Q: What surface of the target does this antibody Fv cover?

A: The target is RraB, a ribonuclease E inhibitor from Gammaproteobacteria. The starting VH lies across strands that mix aromatic and acidic side chains, reaching nearby loops, while VL meets a helix. Every structure and binding effect here is computed, and none is measured.

Q: Here is the target: MITKDSLIEMFNNISINTDWDMSKPMLWGYFFTDSNKEKLEKIAPLLEAEGYRVIDIYLSDKDTPNDIDLWWLHIEKIEIHTPDTLLKSNAFFYKFAENNNIDSYDGMDVGPISNIQPNH

And here is the starting design: VH: QVQLVQSGAEVKKPGASVKVSCKASGYTFTYYLMNWVRQAPGQGLEWMGWIFLASGETNYAQKVQGRVTMTADTSTSTAYMDLRSLRSDDTAVYYCARSPYRSRDSNKGSRIVWGQGTTVTVSS VL: DIVMTQTPLSLSVTPGQPASISCKSSQSLVDIFGKTLLYWYLQKPGQPPQLLIYEVSNRKSGVPDRFSGSGSGTDFTLKISRVEAEDVGIYYCMQALQTPWTFGQGTKVEIK

A model of the two together, with the target as the first chain:
């Protein structure tokens, strides 16, 4: 599970390595993984109902042809986070994955708000 | 299997334009960025820009800003790079290279996939 | 722009002998997650670049274990423990922390 210390470190890395103002809205992405694409398709509308935009469900690249399929669900939201609020969001996503039998909540990323708008 | 197949070699005169195509297969085309990288004869690799295939948003290297247009056709899974006002120093092999949209992908394999290259020769 | 500096620019190696290539970046390549976005590519004649090492030290699947990467911060090294004929080509380090992607000048490795 993603720890509070690791989130504090992430915010410290952002402060050191970028000129971003984290007190302003940012584009936060959240990711779920499962070997079964249909399980991710089933939860996508539930996450939309919680106010997240579904970006895509995509197949991860394989290192060899024999690797199992690993599917990613990418959702996003324009919001403001601190380490504490992000910890609470992660706790919600871990519980959500467990309750819906999703293999993993695979964490989050963040970037500036931009015109990049992935299809449905 | 992920694959990028580029259009064939081009010979152009100074002042002309060239449009190189890059057809993608084996992955979710719209999820990724398409980068263009060129390599002049006997030289290193030079990044030219990217296009985000879902939105059409672009980011161009300063050196080619104003002369380059990158586009995509999602219905054919094809990206294009159009370079105008060609000069002899634009002679190079032009590569398309797919890269991840976000940094979160925990896949340990290659995230950047390269096309085979397109030779563009600009001669007077 | 992040400047990537490779040394040496050319290397002639007796088959079976080791080779070592240095890459230095003008700034830290550490991302928001603490990962170091430094990559090593091999370009064989007439081919696109092929990935050998990602994130400093991780071999891409199928790359022989005679290739290893190391380093931290701004100083990185690619080592080939025993150079073989198929290893000839130009080696590039690359940073993917930010656009523009920037590459080292390349190190041409030849068999003597």
């Amino acid at each position: 599970m993603i720890t509070k210390d690791s989130l504090i470190e992430m915010f410290n890395n952002i402060s050191i390595n970028t000129d971003w103002d984290m007190s302003k809205p940012m584009l936060w992405g959240y990711f779920f993984t499962d070997s079964n694409k249909e399980k991710l398709e089933k939860i996508a509308p539930l996450l939309e109902a919680e106010g997240y935009r579904v970006i895509d469900i995509y197949l991860s690249d394989k290192d060899t042809p024999n690797d199992i399929d690993l599917w990613w669900l990418h959702i996003e939201k324009i919001e403001i986070h601190t380490p504490d609020t992000l910890l609470k969001s992660n706790a919600f996503f871990y519980k959500f994955a467990e309750n819906n039998n999703i293999d993993s909540y695979d964490g989050m990323d963040v970037g500036p708000i931009s015109n990049i708008q992935p299809n449905h | 299997q992920v694959q990028l197949v580029q259009s064939g070699a081009e010979v152009k005169k100074p002042g002309a334009s060239v449009k190189v195509s890059c057809k993608a297969s084996g992955y979710t085309f719209t999820y990724y960025l398409m980068n263009w990288v060129r390599q002049a004869p006997g030289q290193g690799l030079e990044w030219m820009g990217w296009i985000f295939l879902a939105s059409g948003e672009t980011n161009y290297a300063q050196k080619v800003q104003g002369r380059v247009t990158m586009t995509a056709d999602t219905s054919t899974s094809t990206a294009y790079m159009d370079l105008r006002s060609l000069r002899s120093d634009d002679t190079a092999v032009y590569y398309c290279a797919r890269s991840p949209y976000r940094s979160r992908d925990s896949n340990k394999g290659s995230r950047i996939v390269w096309g085979q290259g397109t030779t563009v020769t600009v001669s007077s | 722009d992040i400047v990537m500096t490779q040394t040496p620019l050319s290397l002639s190696v007796t088959p079976g002998q080791p080779a070592s290539i240095s890459c230095k970046s003008s700034q830290s390549l550490v991302d928001i997650f603490g990962k170091t976005l430094l990559y090593w590519y091999l370009q064989k004649p007439g081919q696109p670049p092929q990935l050998l090492i990602y994130e400093v030290s991780n071999r891409k699947s199928g790359v022989p274990d005679r290739f290893s990467g190391s380093g931290s911060g701004t100083d990185f090294t690619l080592k080939i423990s025993r150079v073989e004929a198929e290893d000839v080509g130009i080696y590039y380090c690359m940073q993917a922390l930010q656009t523009p992607w920037t590459f080292g000048q390349g190190t041409k490795v030849e068999i003597k």

How are residues identified?

A: Numbering is sequential along each chain. Binder residues carry VH or VL, and the rest belong to the target. Each variant is compared with the template, the best design so far.

Q: Do VH Arg98 to Trp and VH Arg104 to Lys cost us any binding?

A: Yes, binding is predicted to fall. VH Arg98 forms a salt bridge with Asp61, whereas the uncharged tryptophan finds no steady partner. Lysine at VH 104 still lies against Phe31 and Asp109, but trades arginine's hydrogen bond to the Asp106 backbone for one to Asp109. Either change could be responsible.

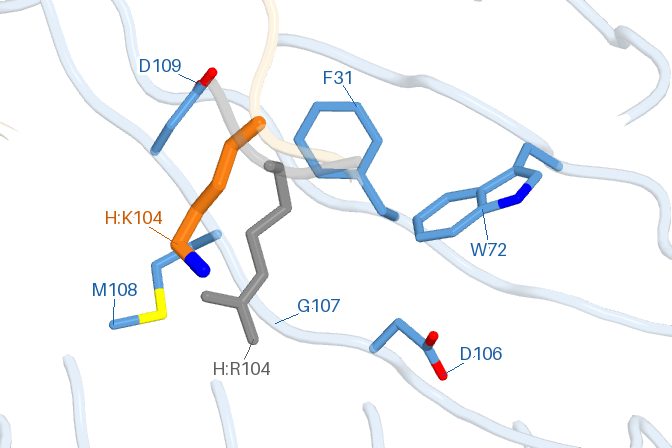
VH Arg104 to Lys near Phe31 and Asp109, with the old side chain gray, the new one orange and target residues blue. Here and below, any dashes link polar atoms that lie close in one sampled model; the description keeps to bonds found in a majority of the models.

Q: How does VH Arg102 to Pro with VH Ser110 to Pro stack up against the template?

A: Far behind it in predicted binding. VH Arg102, in CDR-H3, bridges to both Glu76 and Asp109, which proline cannot do. VH Pro110 settles against Tyr58, but the binder shifts. Losing the positive charge beside two acids is a likely cause.

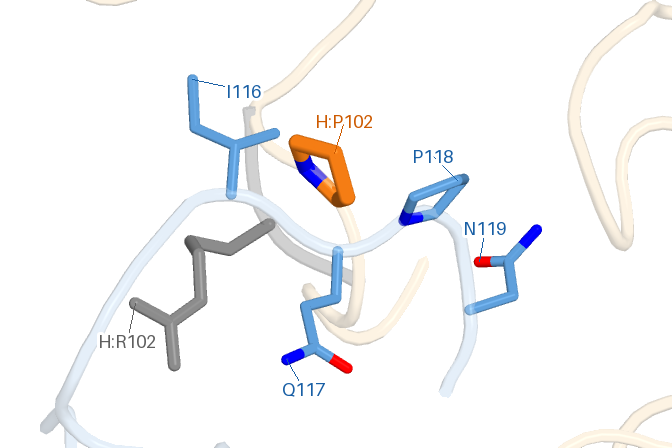
VH Arg102 to Pro near Ile116 and Gln117, with the old binder overlaid on the new pose.

Q: Would VH Tyr31 to Trp plus VH Arg102 to Glu be a step backward?

A: Yes, modelled binding worsens, and the binder sits differently. VH 31 leaves Ile55, Asp56, Tyr58 and His74 for Ala44, Val54 and Ile57. VH Glu102 ends up by Asn115 and Ile116, plausibly repelled by the acids that arginine pairs with.

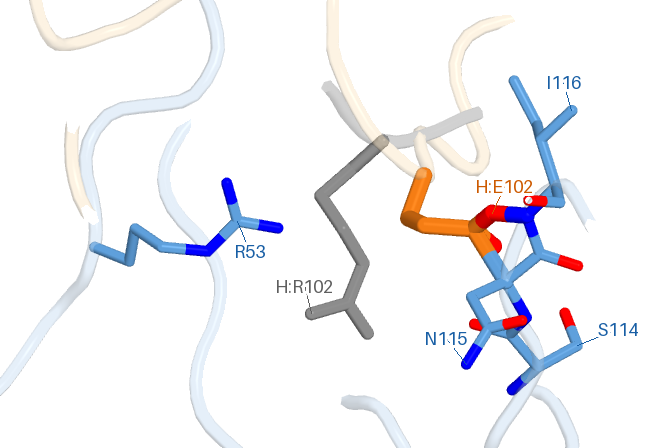
VH Arg102 to Glu near Asn115 and Ile116, with the old binder overlaid on the new pose.

Q: Where does a variant with VH Arg102 to Lys, VH Ser103 to Leu and VL Val56 to Ala land?

A: Below the template, by prediction. Lysine keeps the charge but neither salt bridge, perhaps lacking arginine's reach and broad hydrogen-bonding tip. VH Leu103 finds Trp20, yet the pose shifts and VH Tyr31 loses Tyr58 and His74. VL 56 has no steady contact either way.

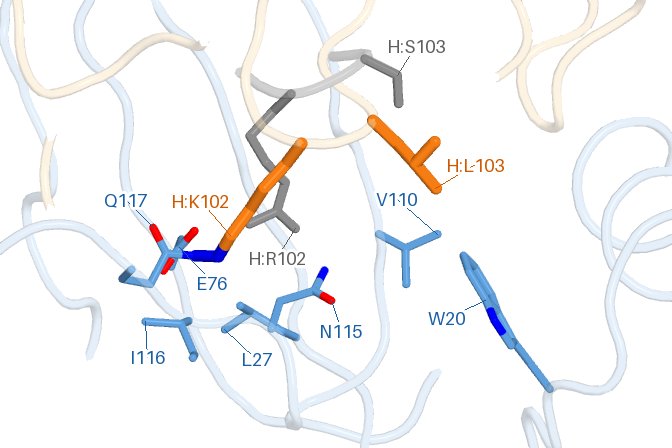
VH Arg102 to Lys and VH Ser103 to Leu near Trp20 and Glu76, with the old binder overlaid on the new pose.

Q: Could VL Ile32 to Phe and VL Gly34 to Asp cost the binder some grip?

A: Yes, the computed grip loosens. In CDR-L1, VL Ile32 rests on Ile14 and hydrogen-bonds to Asn13 through its backbone. Phenylalanine adds Trp20 and Val110 but loses that bond, and VL Asp34 gives up glycine's faint contact with Asn13. The extra hydrophobic contact apparently fails to compensate.

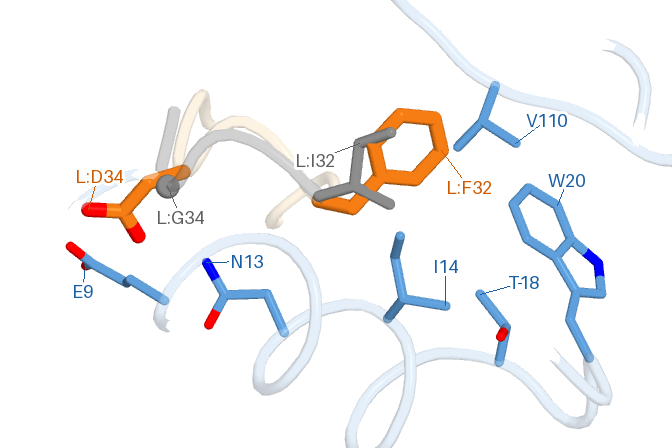
VL Ile32 to Phe and VL Gly34 to Asp near Asn13, Ile14 and Trp20.

Q: Is the variant with VH Tyr101 to Glu and VH Ser110 to Tyr a stronger binder?

A: No, it is predicted to be much weaker. VH Tyr101 lies against His74 and Ile116, and VH Ser110 grazes Asp61. The variant has no reliable placement, so its contacts are unknown, though another acid near Glu76 may be unwelcome.

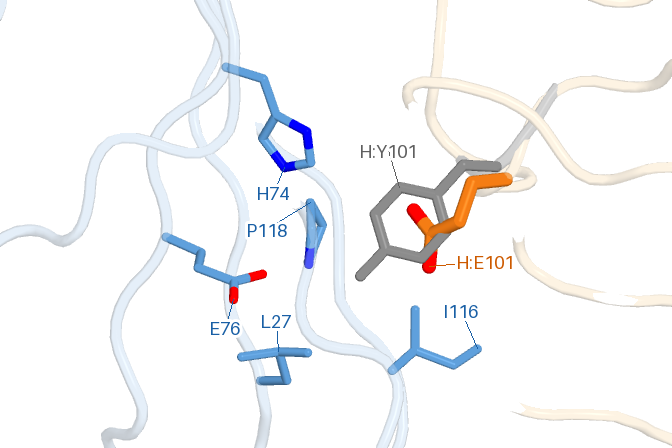
VH Tyr101 to Glu near His74, Glu76 and Ile116, overlaid on the template's pose.

Q: Is there a binding cost to VH Tyr31 to Arg with VH Tyr101 to Pro?

A: No, predicted binding improves, and this becomes the template. In CDR-H1, VH Arg31 keeps tyrosine's contacts with Asp56, Tyr58 and His74 and adds a hydrogen bond to Tyr58. VH Pro101 only brushes Ile116 and Gln117, so the ring it replaces seems dispensable. VH Arg104 now bonds to Tyr58, and VH Lys108 reaches Trp72. Added positive charge or a stiffer loop could each help.

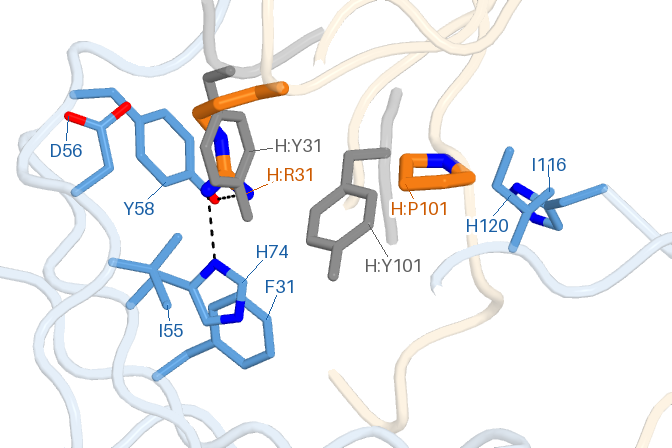
VH Tyr31 to Arg and VH Tyr101 to Pro near Tyr58, His74 and Ile116.

Q: How do VH Leu33 to Trp, VH Phe52 to Tyr and VH Pro100 to Thr compare with that template?

A: Far behind it in the prediction, with no dependable pose. In the template, VH Leu33 and VH Phe52 both press on Ile116, while VH Pro100 has no steady contact. Larger side chains might crowd Ile116, or removing proline might loosen CDR-H3.

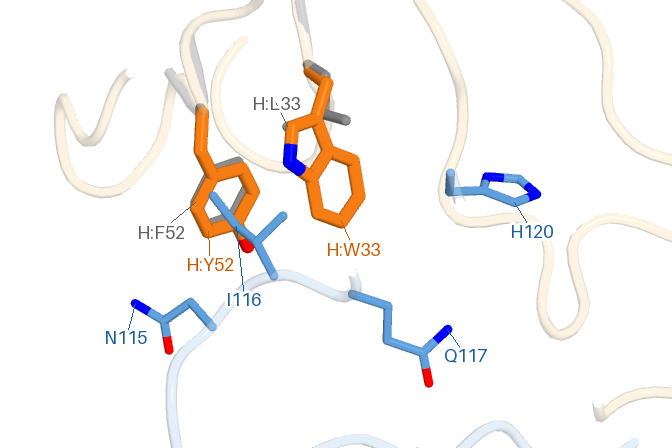
VH Leu33 to Trp and VH Phe52 to Tyr near Ile116, overlaid on the template's pose.

Q: Would VH Pro100 to Ser with VH Arg102 to Lys set the binder back?

A: Yes, modelled binding worsens sharply. VH Arg102 pairs with Glu76 and Asp109 and lies along Val110 and Gly111; lysine holds none of these. The pose shifts, and VH Arg104 takes over the bridge to Asp109. VH 100 has no steady contact before or after, so any effect there is probably through loop shape.

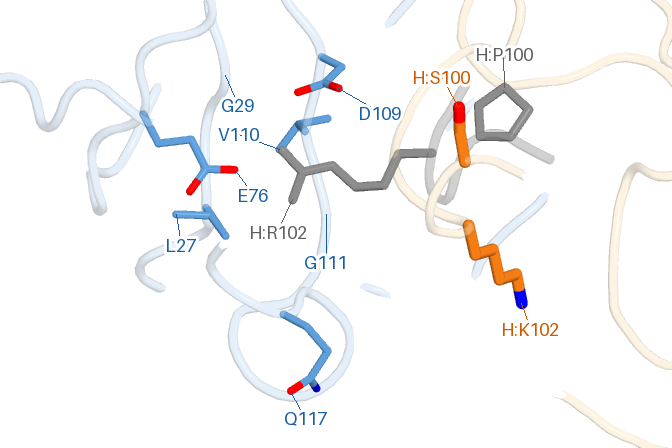
VH Arg102 to Lys and VH Pro100 to Ser near Glu76 and Asp109.

Q: Where does VH Ser55 to Tyr with VH Ser103 to Gly land?

A: Far below the template in predicted binding, without a trustworthy pose. The serines only skim Ile116 and Asp109, respectively, so lost contacts explain little. Crowding by tyrosine or added flexibility from glycine are possibilities.

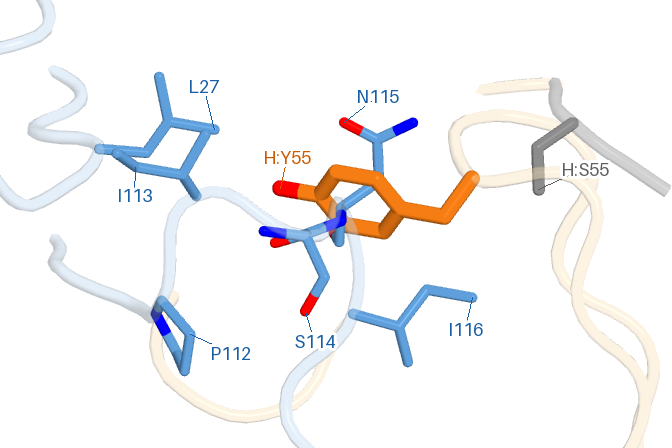
VH Ser55 to Tyr near Asn115 and Ile116, overlaid on the template's pose.

Q: Could VH Phe29 to Tyr and VH Asp105 to Ser loosen the grip?

A: No, the computed grip tightens, and both carry into the new template. VH Ser105 keeps the backbone-to-backbone hydrogen bond with Met108, adds a side-chain bond to that backbone and nestles against the residue. Removing an acid near Asp106 and Asp109 may also ease repulsion. VH Tyr29 has no steady contact here, but its share is unknown. The gain comes despite VH Arg31 losing its bonds to Tyr58 and His74.

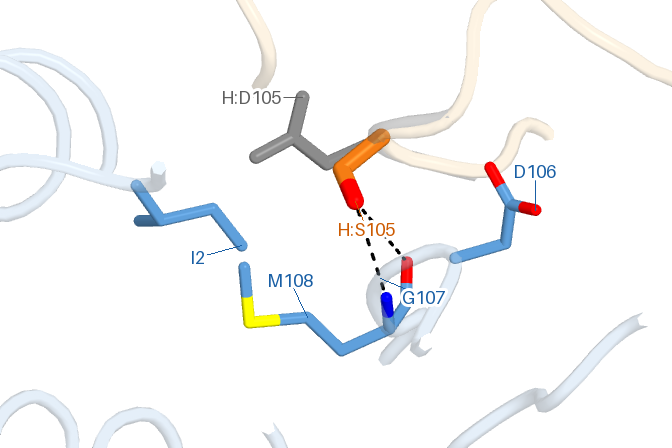
VH Asp105 to Ser near Asp106 and Met108.

Q: Do VH Arg102 to Lys and VH Ser103 to Leu make this template a stronger binder?

A: No, a weaker one, as modelled. Here lysine keeps the Asp109 salt bridge and the Val110 contact, though it loses Gly111. Leucine, like serine, only grazes Asp109, and VH Arg31 even gains contacts. The contacts do not readily explain the decline.

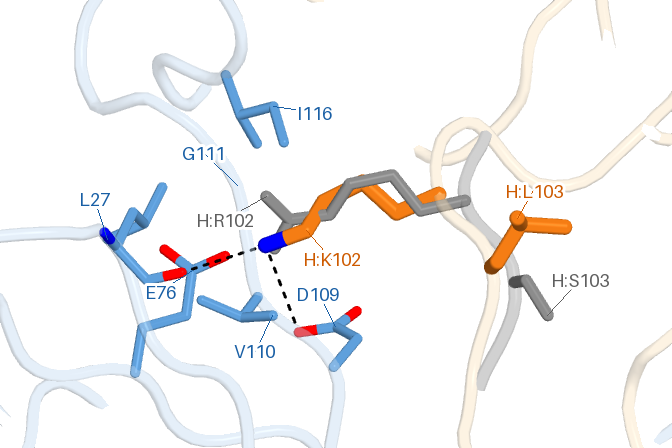
VH Arg102 to Lys and VH Ser103 to Leu near Asp109, Val110 and Gly111.

Q: Do VH Ser103 to Pro and VH Lys108 to His cost anything in binding?

A: Yes, the predicted loss is large. VH Lys108 lies against Trp72 and forms a salt bridge with Asp106, a job poorly suited to the shorter, mostly neutral histidine. Proline may also distort the loop. The binder adopts another pose, where neither new residue has a steady contact.

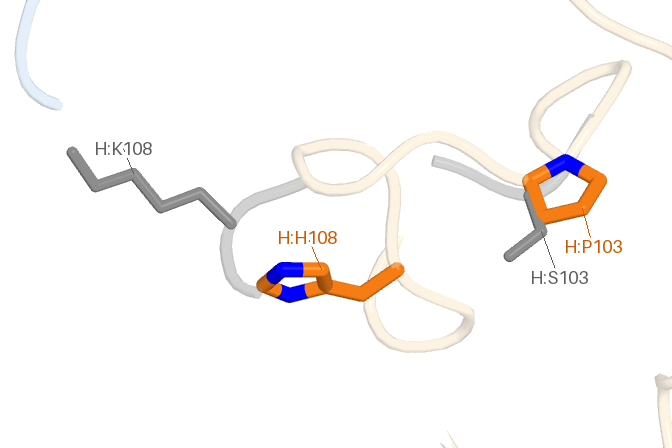
VH Lys108 to His and VH Ser103 to Pro, with the old binder overlaid on the new pose and no target residue near enough to draw.

Q: How does a variant with VH Arg31 to Leu, VH Phe52 to Tyr and VH Arg104 to Tyr stack up?

A: Far behind the template in the modelling. VH 31 moves from Ile55 to Asp56, VH 52 slips off Ile116, and VH 104 loses Phe31 and Tyr58. As the pose shifts, VH Ser105 also loses its bonds to Met108. Removing two positive charges facing an acidic surface plausibly contributes.

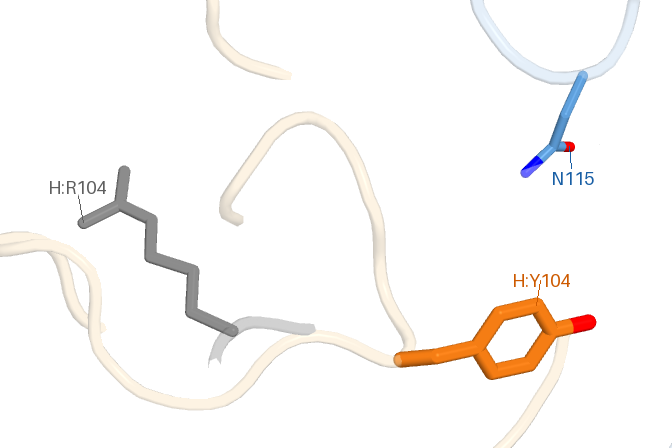
VH Arg104 to Tyr near Asn115, with the old binder overlaid on the new pose.

Q: Would VL Asp31 to Gly, VL Phe33 to Trp and VL Ser61 to Thr be a step backward?

A: No, predicted binding more or less stands still, and the template stays. Tryptophan covers the same Met10, Met108 and Asp109 as phenylalanine, threonine keeps a hydrogen bond to Asp63, and VL 31 remains peripheral. New bonds from the VL backbone to Asn17 and His120 bring no clear net benefit.

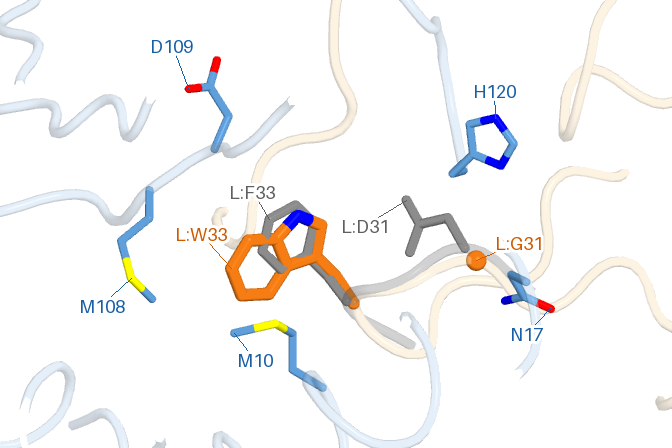
VL Phe33 to Trp and VL Asp31 to Gly near Met10, Asn17 and Met108.

Q: Where do VH Tyr32 to Trp, VH Ser110 to Pro and VL Ala96 to Asp land?

A: Above the template in predicted binding, so all three are kept. VH Tyr32 only brushes Tyr58, whereas tryptophan's larger ring rests against it. VH Pro110 stays in light contact with Asp61 and now Tyr58, and VL 96 has no steady contact either way. Aromatic packing is the most visible explanation, though untested alone. Evidently proline at VH 110 is acceptable here, with VH Arg102 intact.

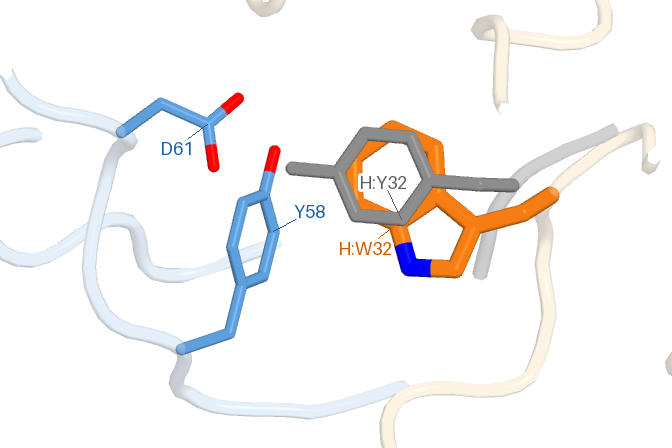
VH Tyr32 to Trp near Tyr58 and Asp61.

Q: Could VH Tyr29 to Asp, VH Arg31 to His and VH Arg102 to Lys cost some grip?

A: Yes, the computed grip loosens greatly, and no convincing pose emerges. In this template, VH Tyr29 lies on Asp56 and Tyr58 and bonds to His74, VH Arg31 pairs with Glu76, and VH Arg102 bonds to the backbones of Leu27 and Pro112. The substitutions probably undermine all three anchors.

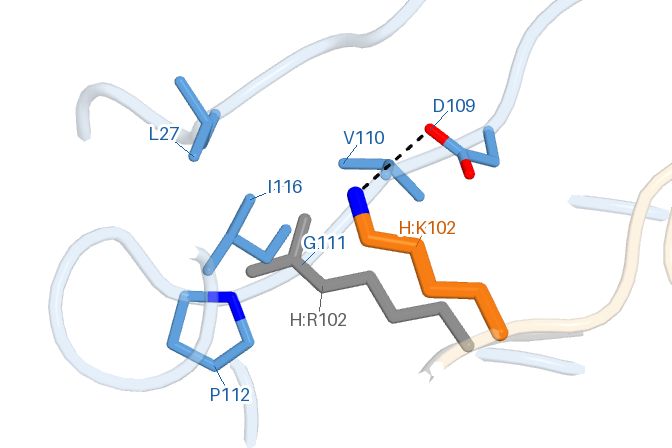
VH Arg102 to Lys near Leu27, Asp109 and Pro112.

Q: Which design is best overall?

A: The current template, predicted to bind far better than the start, with a confidently modelled interface. It carries VH Tyr29, Arg31, Trp32, Pro101, Ser105 and Pro110, plus VL Asp96.

Its sequence is: VH: QVQLVQSGAEVKKPGASVKVSCKASGYTYTRWLMNWVRQAPGQGLEWMGWIFLASGETNYAQKVQGRVTMTADTSTSTAYMDLRSLRSDDTAVYYCARSPPRSRSSNKGPRIVWGQGTTVTVSS VL: DIVMTQTPLSLSVTPGQPASISCKSSQSLVDIFGKTLLYWYLQKPGQPPQLLIYEVSNRKSGVPDRFSGSGSGTDFTLKISRVEAEDVGIYYCMQDLQTPWTFGQGTKVEIK

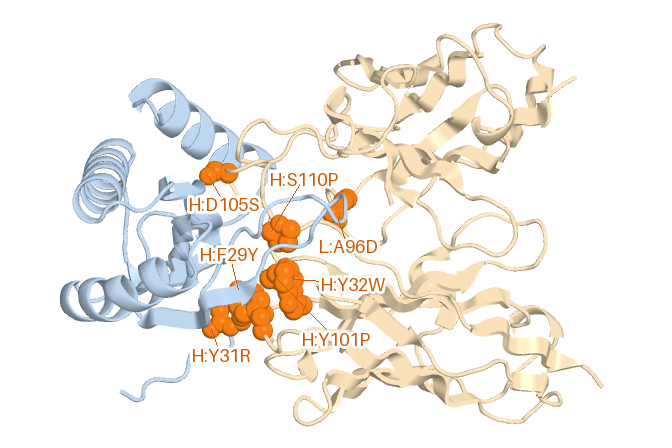
The whole final complex, with the target pale blue, the binder pale orange and side chains that differ from the start as orange spheres.

Q: What does this target want from a binder?

A: The predictions favor positive side chains facing its acids: VH Arg31 at Glu76 (despite nearby Arg53), VH Arg98 at Asp61, VH Lys108 at Asp106 and VH Arg111 at Asp63. They favor arginine at VH 102, along Asp109 to Pro112, and at VH 104, against Phe31 and Tyr58. Aromatics at VH 29 and 32 cover Tyr58, a small neutral hydrogen-bonder at VH 105 meets the Met108 backbone, and hydrophobic VL Ile32 and VL Phe33 cover Ile14 and Met10.

They disfavor stripping those positive charges, adding acids at VH 101 or 102, and adding bulk around Ile116. Every variant replacing VH Arg102, even with lysine, fares worse, as does every one replacing VH Pro100 or VH Ser103. Because substitutions always come in groups, these preferences remain inferences.